Designing a minibinder against SecB

Our target was the protein-export protein SecB from Erythrobacter litoralis.

Target sequence: MADEGDVLTDLDMDPAAGGNGADNRPTAGFITQYIKDMSVENPNAPGVYQWQEQPQIDLQFNIGANAVNEEVTEVELKINVEAKTDQGALYIIELVYAGLVGIRNLGDDQAHMFVYAEAPRILFPFARRVIADATRDLGFQPLMLDPIDFNGLYMQRLQQKAAEEAQGEGGETPAGDA

Starting binder sequence: PRWMIEIMVRAMRDLRERRDNGENPEEIERMLRPLRPALERYLREYPDDEEVRAAAEEALALQ

Here is the predicted structure of the unmutated complex.
């Protein structure tokens, strides 16, 4: 008997059978993950391989979520990369790397944090490798994305939202009481 | 784990019901597509619960 064999969840809870009929245990985990969509362009091949300038890398990402039902959500990590010089683009990559997450018995705030912070954190190293492999296969030095602090960005966004609500309640909107 | 199989089975049922109720079938199919191979993989890895297996096999047999 391994400790995993008596536990029916990836992320939590004692395997105690006392909760078998009660669905109150908070649980969250990844069901599966996949490349949902990917576009890769190498528009100036083969001449691009003689270019000597160091490219400038533009990186943008966004997090999306699509509800399947009350317990399953598709989380999307959308990454757009463009490498270019004054002569033009080396490559353009648009990646939607996604996964299905199961969530049971989490409060709304905890579920939101799992979807918009924890799940992207789990997805990111896989998306990072997809991009590194793609850039290598395009004939360039592999692009290794720097780590992203998804939890820190999430907390920063919460602080910004709280400050905006306090500012609105303090002076601009009489409807916001506090 | 067994709760993963249960939520996948329920998700597939719920998506089919939404499709039957007239929601965008292409979007529904996009969400159904990754669930099938995931459920098949979990059934291979966790073969020991006959009731859960029967429900999962029924879910896989539907379109």
């Amino acid at each position: 008997m391994a400790d995993e064999g008596d536990v029916l969840t990836d992320l939590d809870m004692d395997p105690a059978a006392g909760g078998n009929g009660a669905d109150n245990r908070p649980t969250a985990g990844f069901i599966t993950q996949y490349i949902k969509d990917m576009s890769v362009e190498n528009p100036n091949a083969p001449g691009v391989y003689q270019w000597q300038e160091q490219p400038q890398i533009d990186l943008q990402f966004n997090i999306g979520a699509n509800a399947v039902n009350e317990e399953v959500t598709e989380v999307e990590l959308k990454i757009n990369v463009e490498a270019k010089t004054d002569q033009g683009a080396l490559y353009i990559i648009e990646l939607v790397y996604a996964g299905l997450v199961g969530i049971r018995n989490l409060g709304d705030d905890q579920a939101h944090m799992f979807v918009y912070a924890e799940a992207p954190r789990i997805l990111f190293p896989f998306a990072r490798r997809v991009i590194a492999d793609a850039t290598r296969d395009l004939g360039f030095q592999p692009l290794m994305l720097d780590p992203i602090d998804f939890n820190g960005l999430y907390m920063q966004r919460l602080q910004q939202k709280a400050a905006e609500e306090a500012q609105g309640e303090g002076g601009e909107t009489p409807a916001g009481d506090a | 784990p067994r709760w993963m199989i249960e939520i996948m089975v329920r998700a597939m049922r719920d998506l089919r019901e939404r499709r039957d109720n007239g929601e965008n079938p292409e979007e529904i199919e996009r969400m159904l597509r990754p669930l099938r191979p995931a459920l098949e993989r979990y059934l291979r890895e966790y073969p020991d619960d006959e009731e859960v297996r029967a429900a999962a096999e029924e879910a896989l047999a539907l379109q």

Every structure and outcome here came from computer prediction, and none was measured at the bench.

We began with the binder swap Y42W, after which the binder was predicted to hold SecB about as tightly as the starting design, our reference. On the binder's second helix, Y42 had only grazed target F30 and I31. Tryptophan made a hydrogen bond to the I31 backbone, but binder M4 lost target G29, perhaps offsetting the gain. The reference stayed.

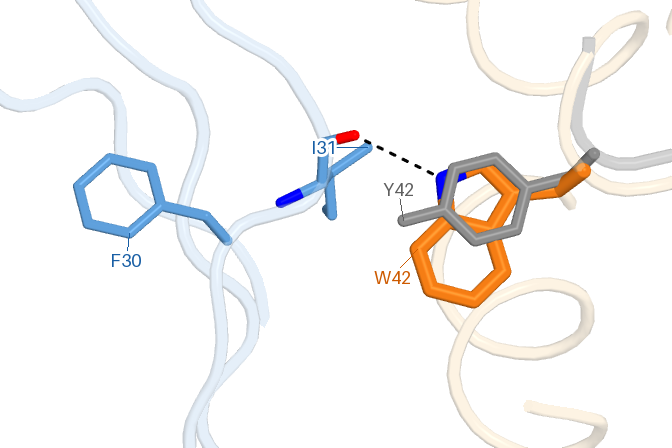
Y42W beside target F30 and I31, with the old side chain gray, the new one orange and target residues blue. These views use one predicted model apiece and draw its polar contacts as dashes; only those that persist from model to model count as bonds in the text.

Next came A11L, on the first helix, and the model said it weakened the interface. Alanine had rested against target V72. Leucine reached target V68 as well, but binder I7 lost target I31 and V72, and binder W3 lost target G102. The extra bulk probably disturbed how the helix sat, and the swap was dropped.

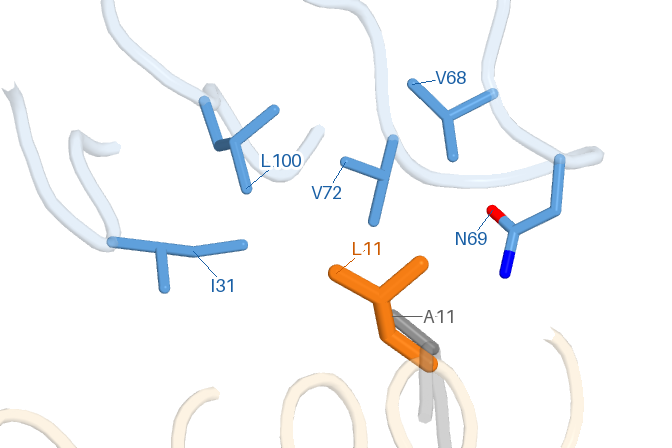
A11L among target I31, V68, N69, V72 and L100.

The P1V/W3H mutant was expected to bind less avidly than the reference. Binder P1 had no lasting partner, while W3 lay against target T27, A28 and G102. Now the binder shifted, with valine meeting target L8 and histidine target P15. Those contacts may have been a poor exchange, and the pair was set aside.

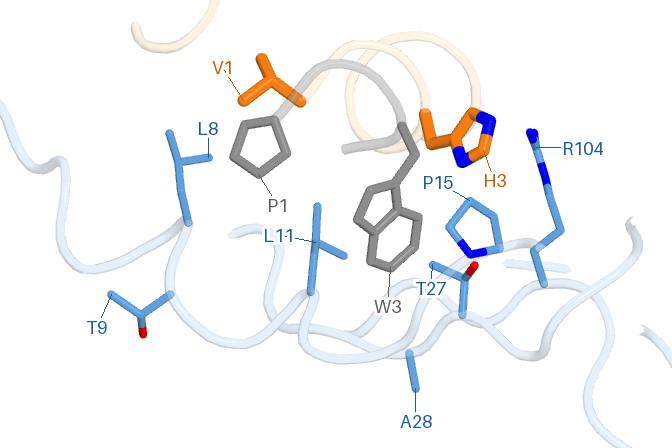
P1V/W3H with target L8, P15, T27 and A28.

Following W3H/E40R/Y42F, the binder was predicted to bind more tightly, and this became the reference. It shifted again, but here histidine hydrogen-bonded to target D23 and T27 and lay against R25 and R104, polar surroundings that plausibly suited it. Binder F42 settled onto the hydrophobic target I31, which tyrosine had only brushed. Binder position 40 had no lasting contact before or after. Since the swaps came together, none could take the credit alone.

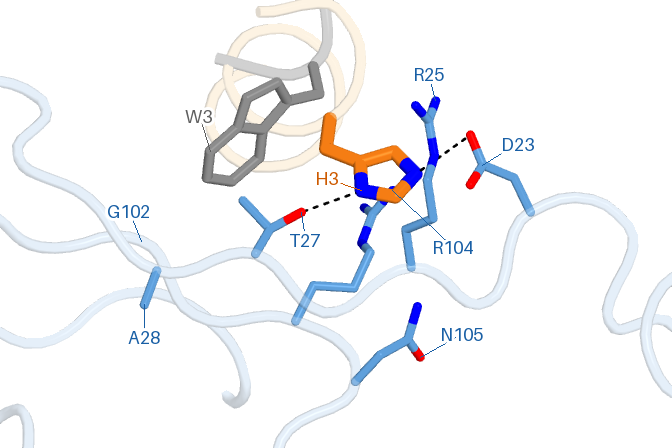
W3H with target D23, R25, T27 and R104.

For H3M/M4N, the model reported a much weaker interface, and the reference stood. The swaps removed the hydrogen-bonding histidine and put a short, polar asparagine where methionine had covered target T27, G29, I31 and G102. Losing that hydrophobic cover may have hurt, but the mutant could not be placed reliably, so we had no new contacts to interpret.

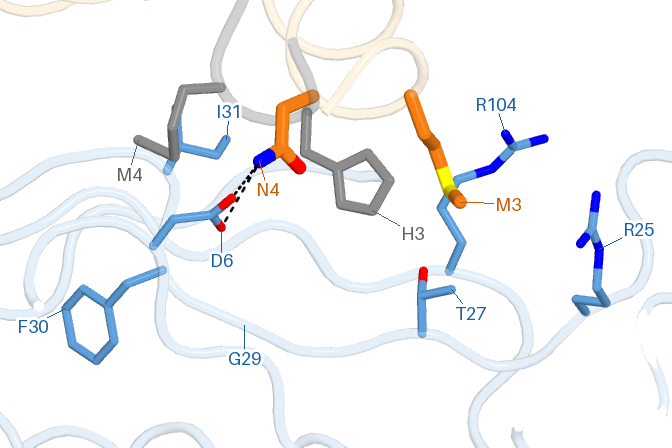
H3M/M4N with target R25, T27, G29 and I31.

The E6Q/L35Y/F42K mutant was expected to bind far less avidly, and was discarded too. At binder position 6, a salt bridge to target R104 became a hydrogen bond. Binder L35 had nestled against target I31 and L100, whereas tyrosine only skimmed that patch. Lysine at 42 gave up the phenylalanine's hold on I31 for glancing contacts with target D6, L8 and F30. Any of these changes could have contributed.

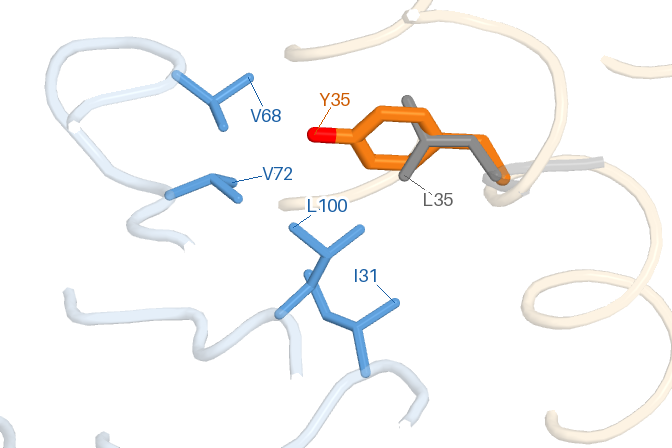
L35Y near target I31, V68, V72 and L100, with the old binder overlaid on the new pose.

After M31L, on the second helix, predicted binding was tighter, and the mutant became the reference. Both methionine and leucine leaned on target V68. Elsewhere, binder R30 gained contact with target K36 and binder P34 lost target L100. The contacts did not really explain the improvement, though the less flexible leucine may have been easier to hold in place.

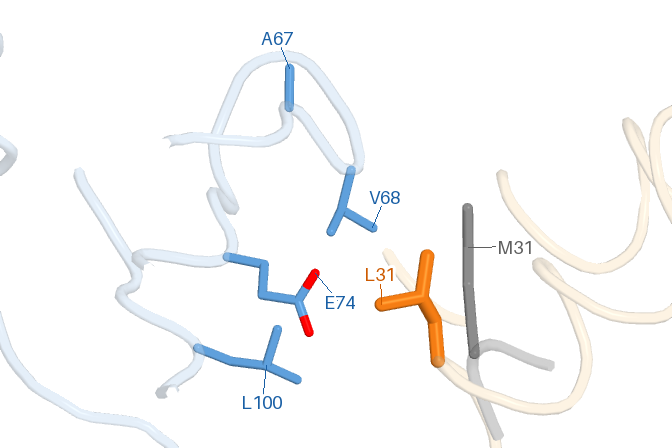
M31L beside target A67, V68, E74 and L100.

The model said M4L/I7F weakened the interface greatly, so it was not kept. Of methionine's partners, leucine retained only target G29. Binder I7 had touched target E71, G102 and R104, and phenylalanine added T27, V72 and I103. Meanwhile, binder H3 traded its hydrogen bonds to target D23 and T27 for one to R104. The large ring may have displaced its neighbours.

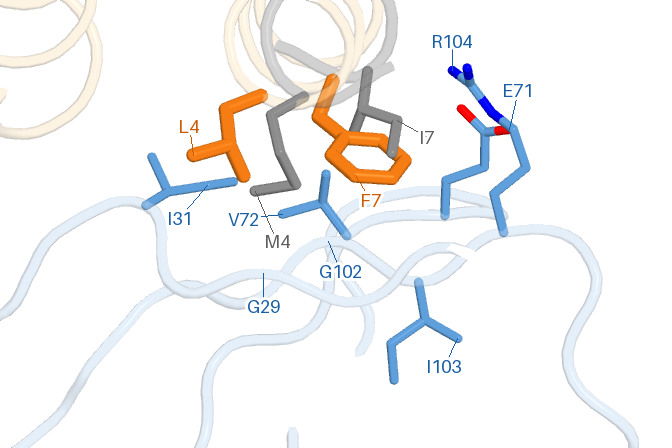
M4L/I7F with target G29, E71, V72, G102 and R104.

M4L alone was expected to bind about as well as the reference, which stayed in place. Leucine let go of target I31 but kept T27, G29 and G102, apparently an adequate hydrophobic substitute for methionine. That pointed to phenylalanine, alone or in combination, as the trouble in the previous mutant.

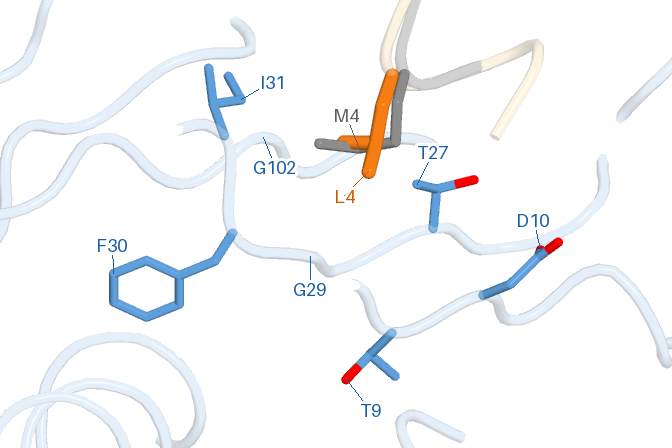
M4L against target T27, G29, I31 and G102.

Following P1V/H3P, the binder was predicted to bind less tightly, and neither swap was retained. Position 1 still had no steady partner. Proline at 3 touched target T27 but could not make histidine's hydrogen bonds. Further along the helix, binder R10 lost its salt bridges to target E70 and E71, which may also have mattered.

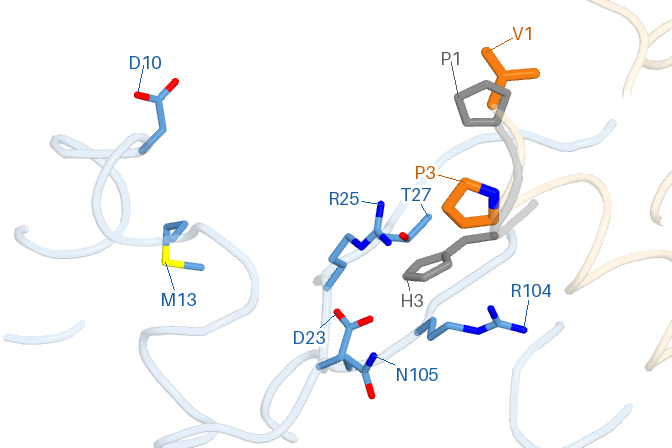
P1V/H3P with target D23, R25, T27 and R104.

With H3D, the model left the interface about as strong as before. Aspartate kept the hydrogen bond to target T27, lost histidine's contacts with D23 and R25, and formed a salt bridge with target R104. The new charge pairing seemed to balance the losses, and the reference kept its histidine.

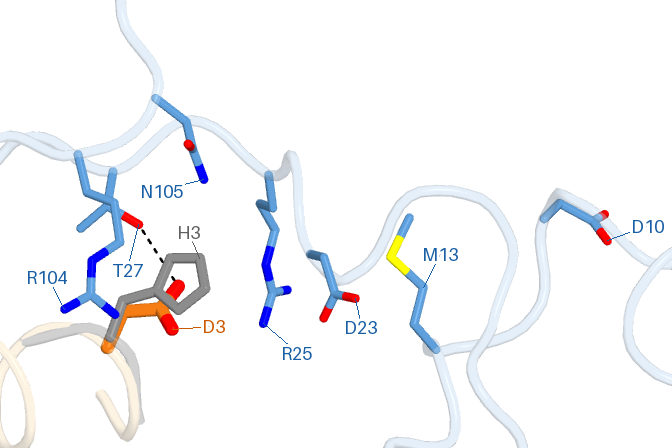
H3D beside target D23, R25, T27 and R104.

The E6K/I7K/R30D mutant was expected to bind far less avidly, and was dropped. In the reference, binder E6 paired with target R104, binder I7 lay against that same arginine, and binder R30 paired with target E74. Reversing both charges and adding a lysine at 7 could have turned attraction into repulsion. That remained a guess, because no dependable bound arrangement emerged.

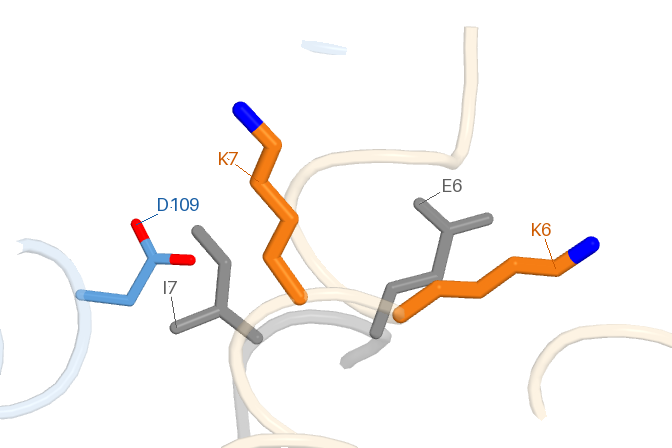
E6K and I7K with target D109, the old binder overlaid on the new pose.

After M4L/P34I, the prediction was for tighter binding, and both swaps entered the reference. Leucine again kept target T27, G29 and G102 while losing I31. On the second helix, P34 had touched only target Y34, whereas isoleucine spanned Y34 and L100. Because M4L alone had made little difference, P34I probably supplied the gain, at least alongside leucine. It offered more hydrophobic surface, and removing a proline may also have steadied the helix.

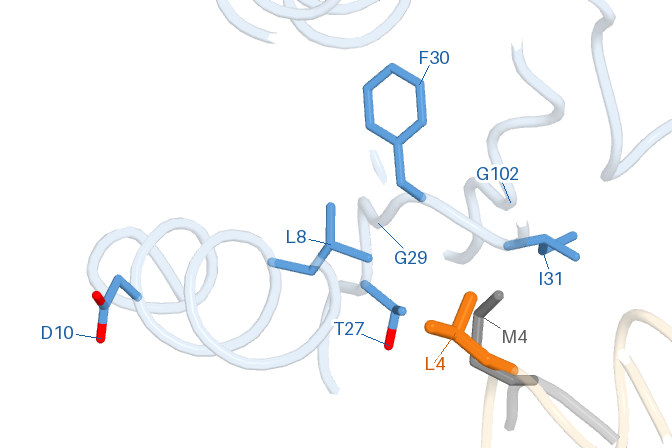
M4L with target T27, G29, F30, I31 and G102.

Then came I7F by itself, which the model said weakened the interface. The ring kept isoleucine's partners and added target T27, I31, V72 and I103. However, binder L4 came away from target T27 and G29, and binder H3 lost its hydrogen bond to T27. Once more, a larger residue seemed to gain contacts at its neighbours' expense, and isoleucine stayed.

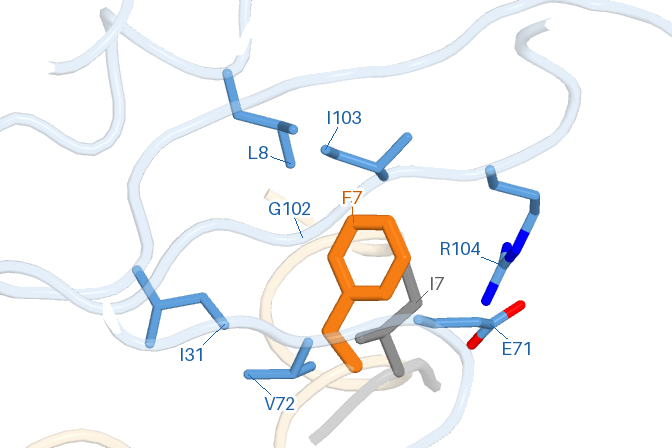
I7F among target I31, E71, V72, G102, I103 and R104.

The H3P mutant was expected to bind about as well as the reference, and did not replace it. Proline stayed against target T27, giving up histidine's hydrogen bond there and its contact with target R25. Those interactions therefore looked dispensable. This cast suspicion on the valine in P1V/H3P, although the reference had changed in between.

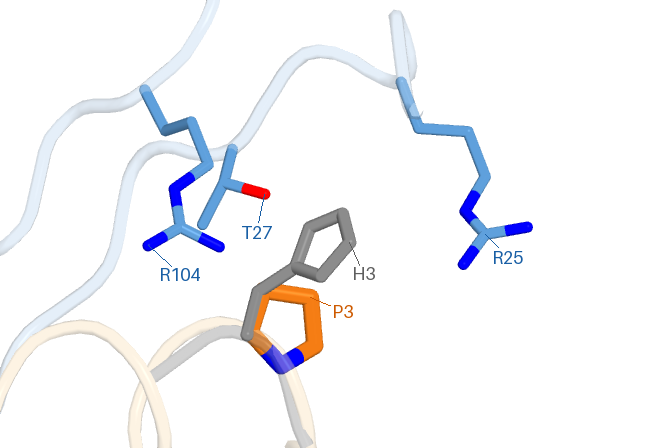
H3P beside target R25, T27 and R104.

The best design overall thus carried W3H/M4L/M31L/P34I/E40R/Y42F. It was predicted to bind far better than the starting design, with a confidently modelled interface.

Final binder sequence: PRHLIEIMVRAMRDLRERRDNGENPEEIERLLRILRPALRRFLREYPDDEEVRAAAEEALALQ

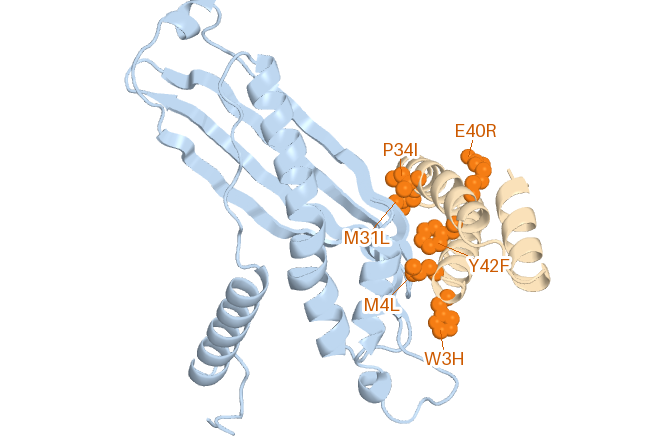
The whole final complex, with the target pale blue, the binder pale orange and side chains that differ from the start as orange spheres.

So what did SecB want from a binder? The predictions favored two helices laying hydrophobic side chains of moderate size across its strands. On the binder's first helix, that meant leucine or methionine at 4 over target T27, G29 and G102, isoleucine at 7 by target G102 and R104, and a small alanine at 11 against target V72. On the second, it meant leucine at 31 on target V68, isoleucine at 34 across target Y34 and L100, and leucine at 35 on L100. Binder M8 and F42 covered target I31, though neither was shown separately to help.

Around that core, the favored design matched charges, pairing binder E6 with target R104, binder R10 with target E70 and E71, and binder R30 with target E74. Binder position 3, beside target T27, was more forgiving, with aspartate or proline alone doing about as well as histidine.

The predictions argued against extra bulk at binder positions 7 and 11, even when it added contacts. Less certainly, since these swaps came only in combinations, they also argued against valine at 1, polar or charged side chains at 4, 7, 35 and 42, and removing or reversing the charges that formed the salt bridges.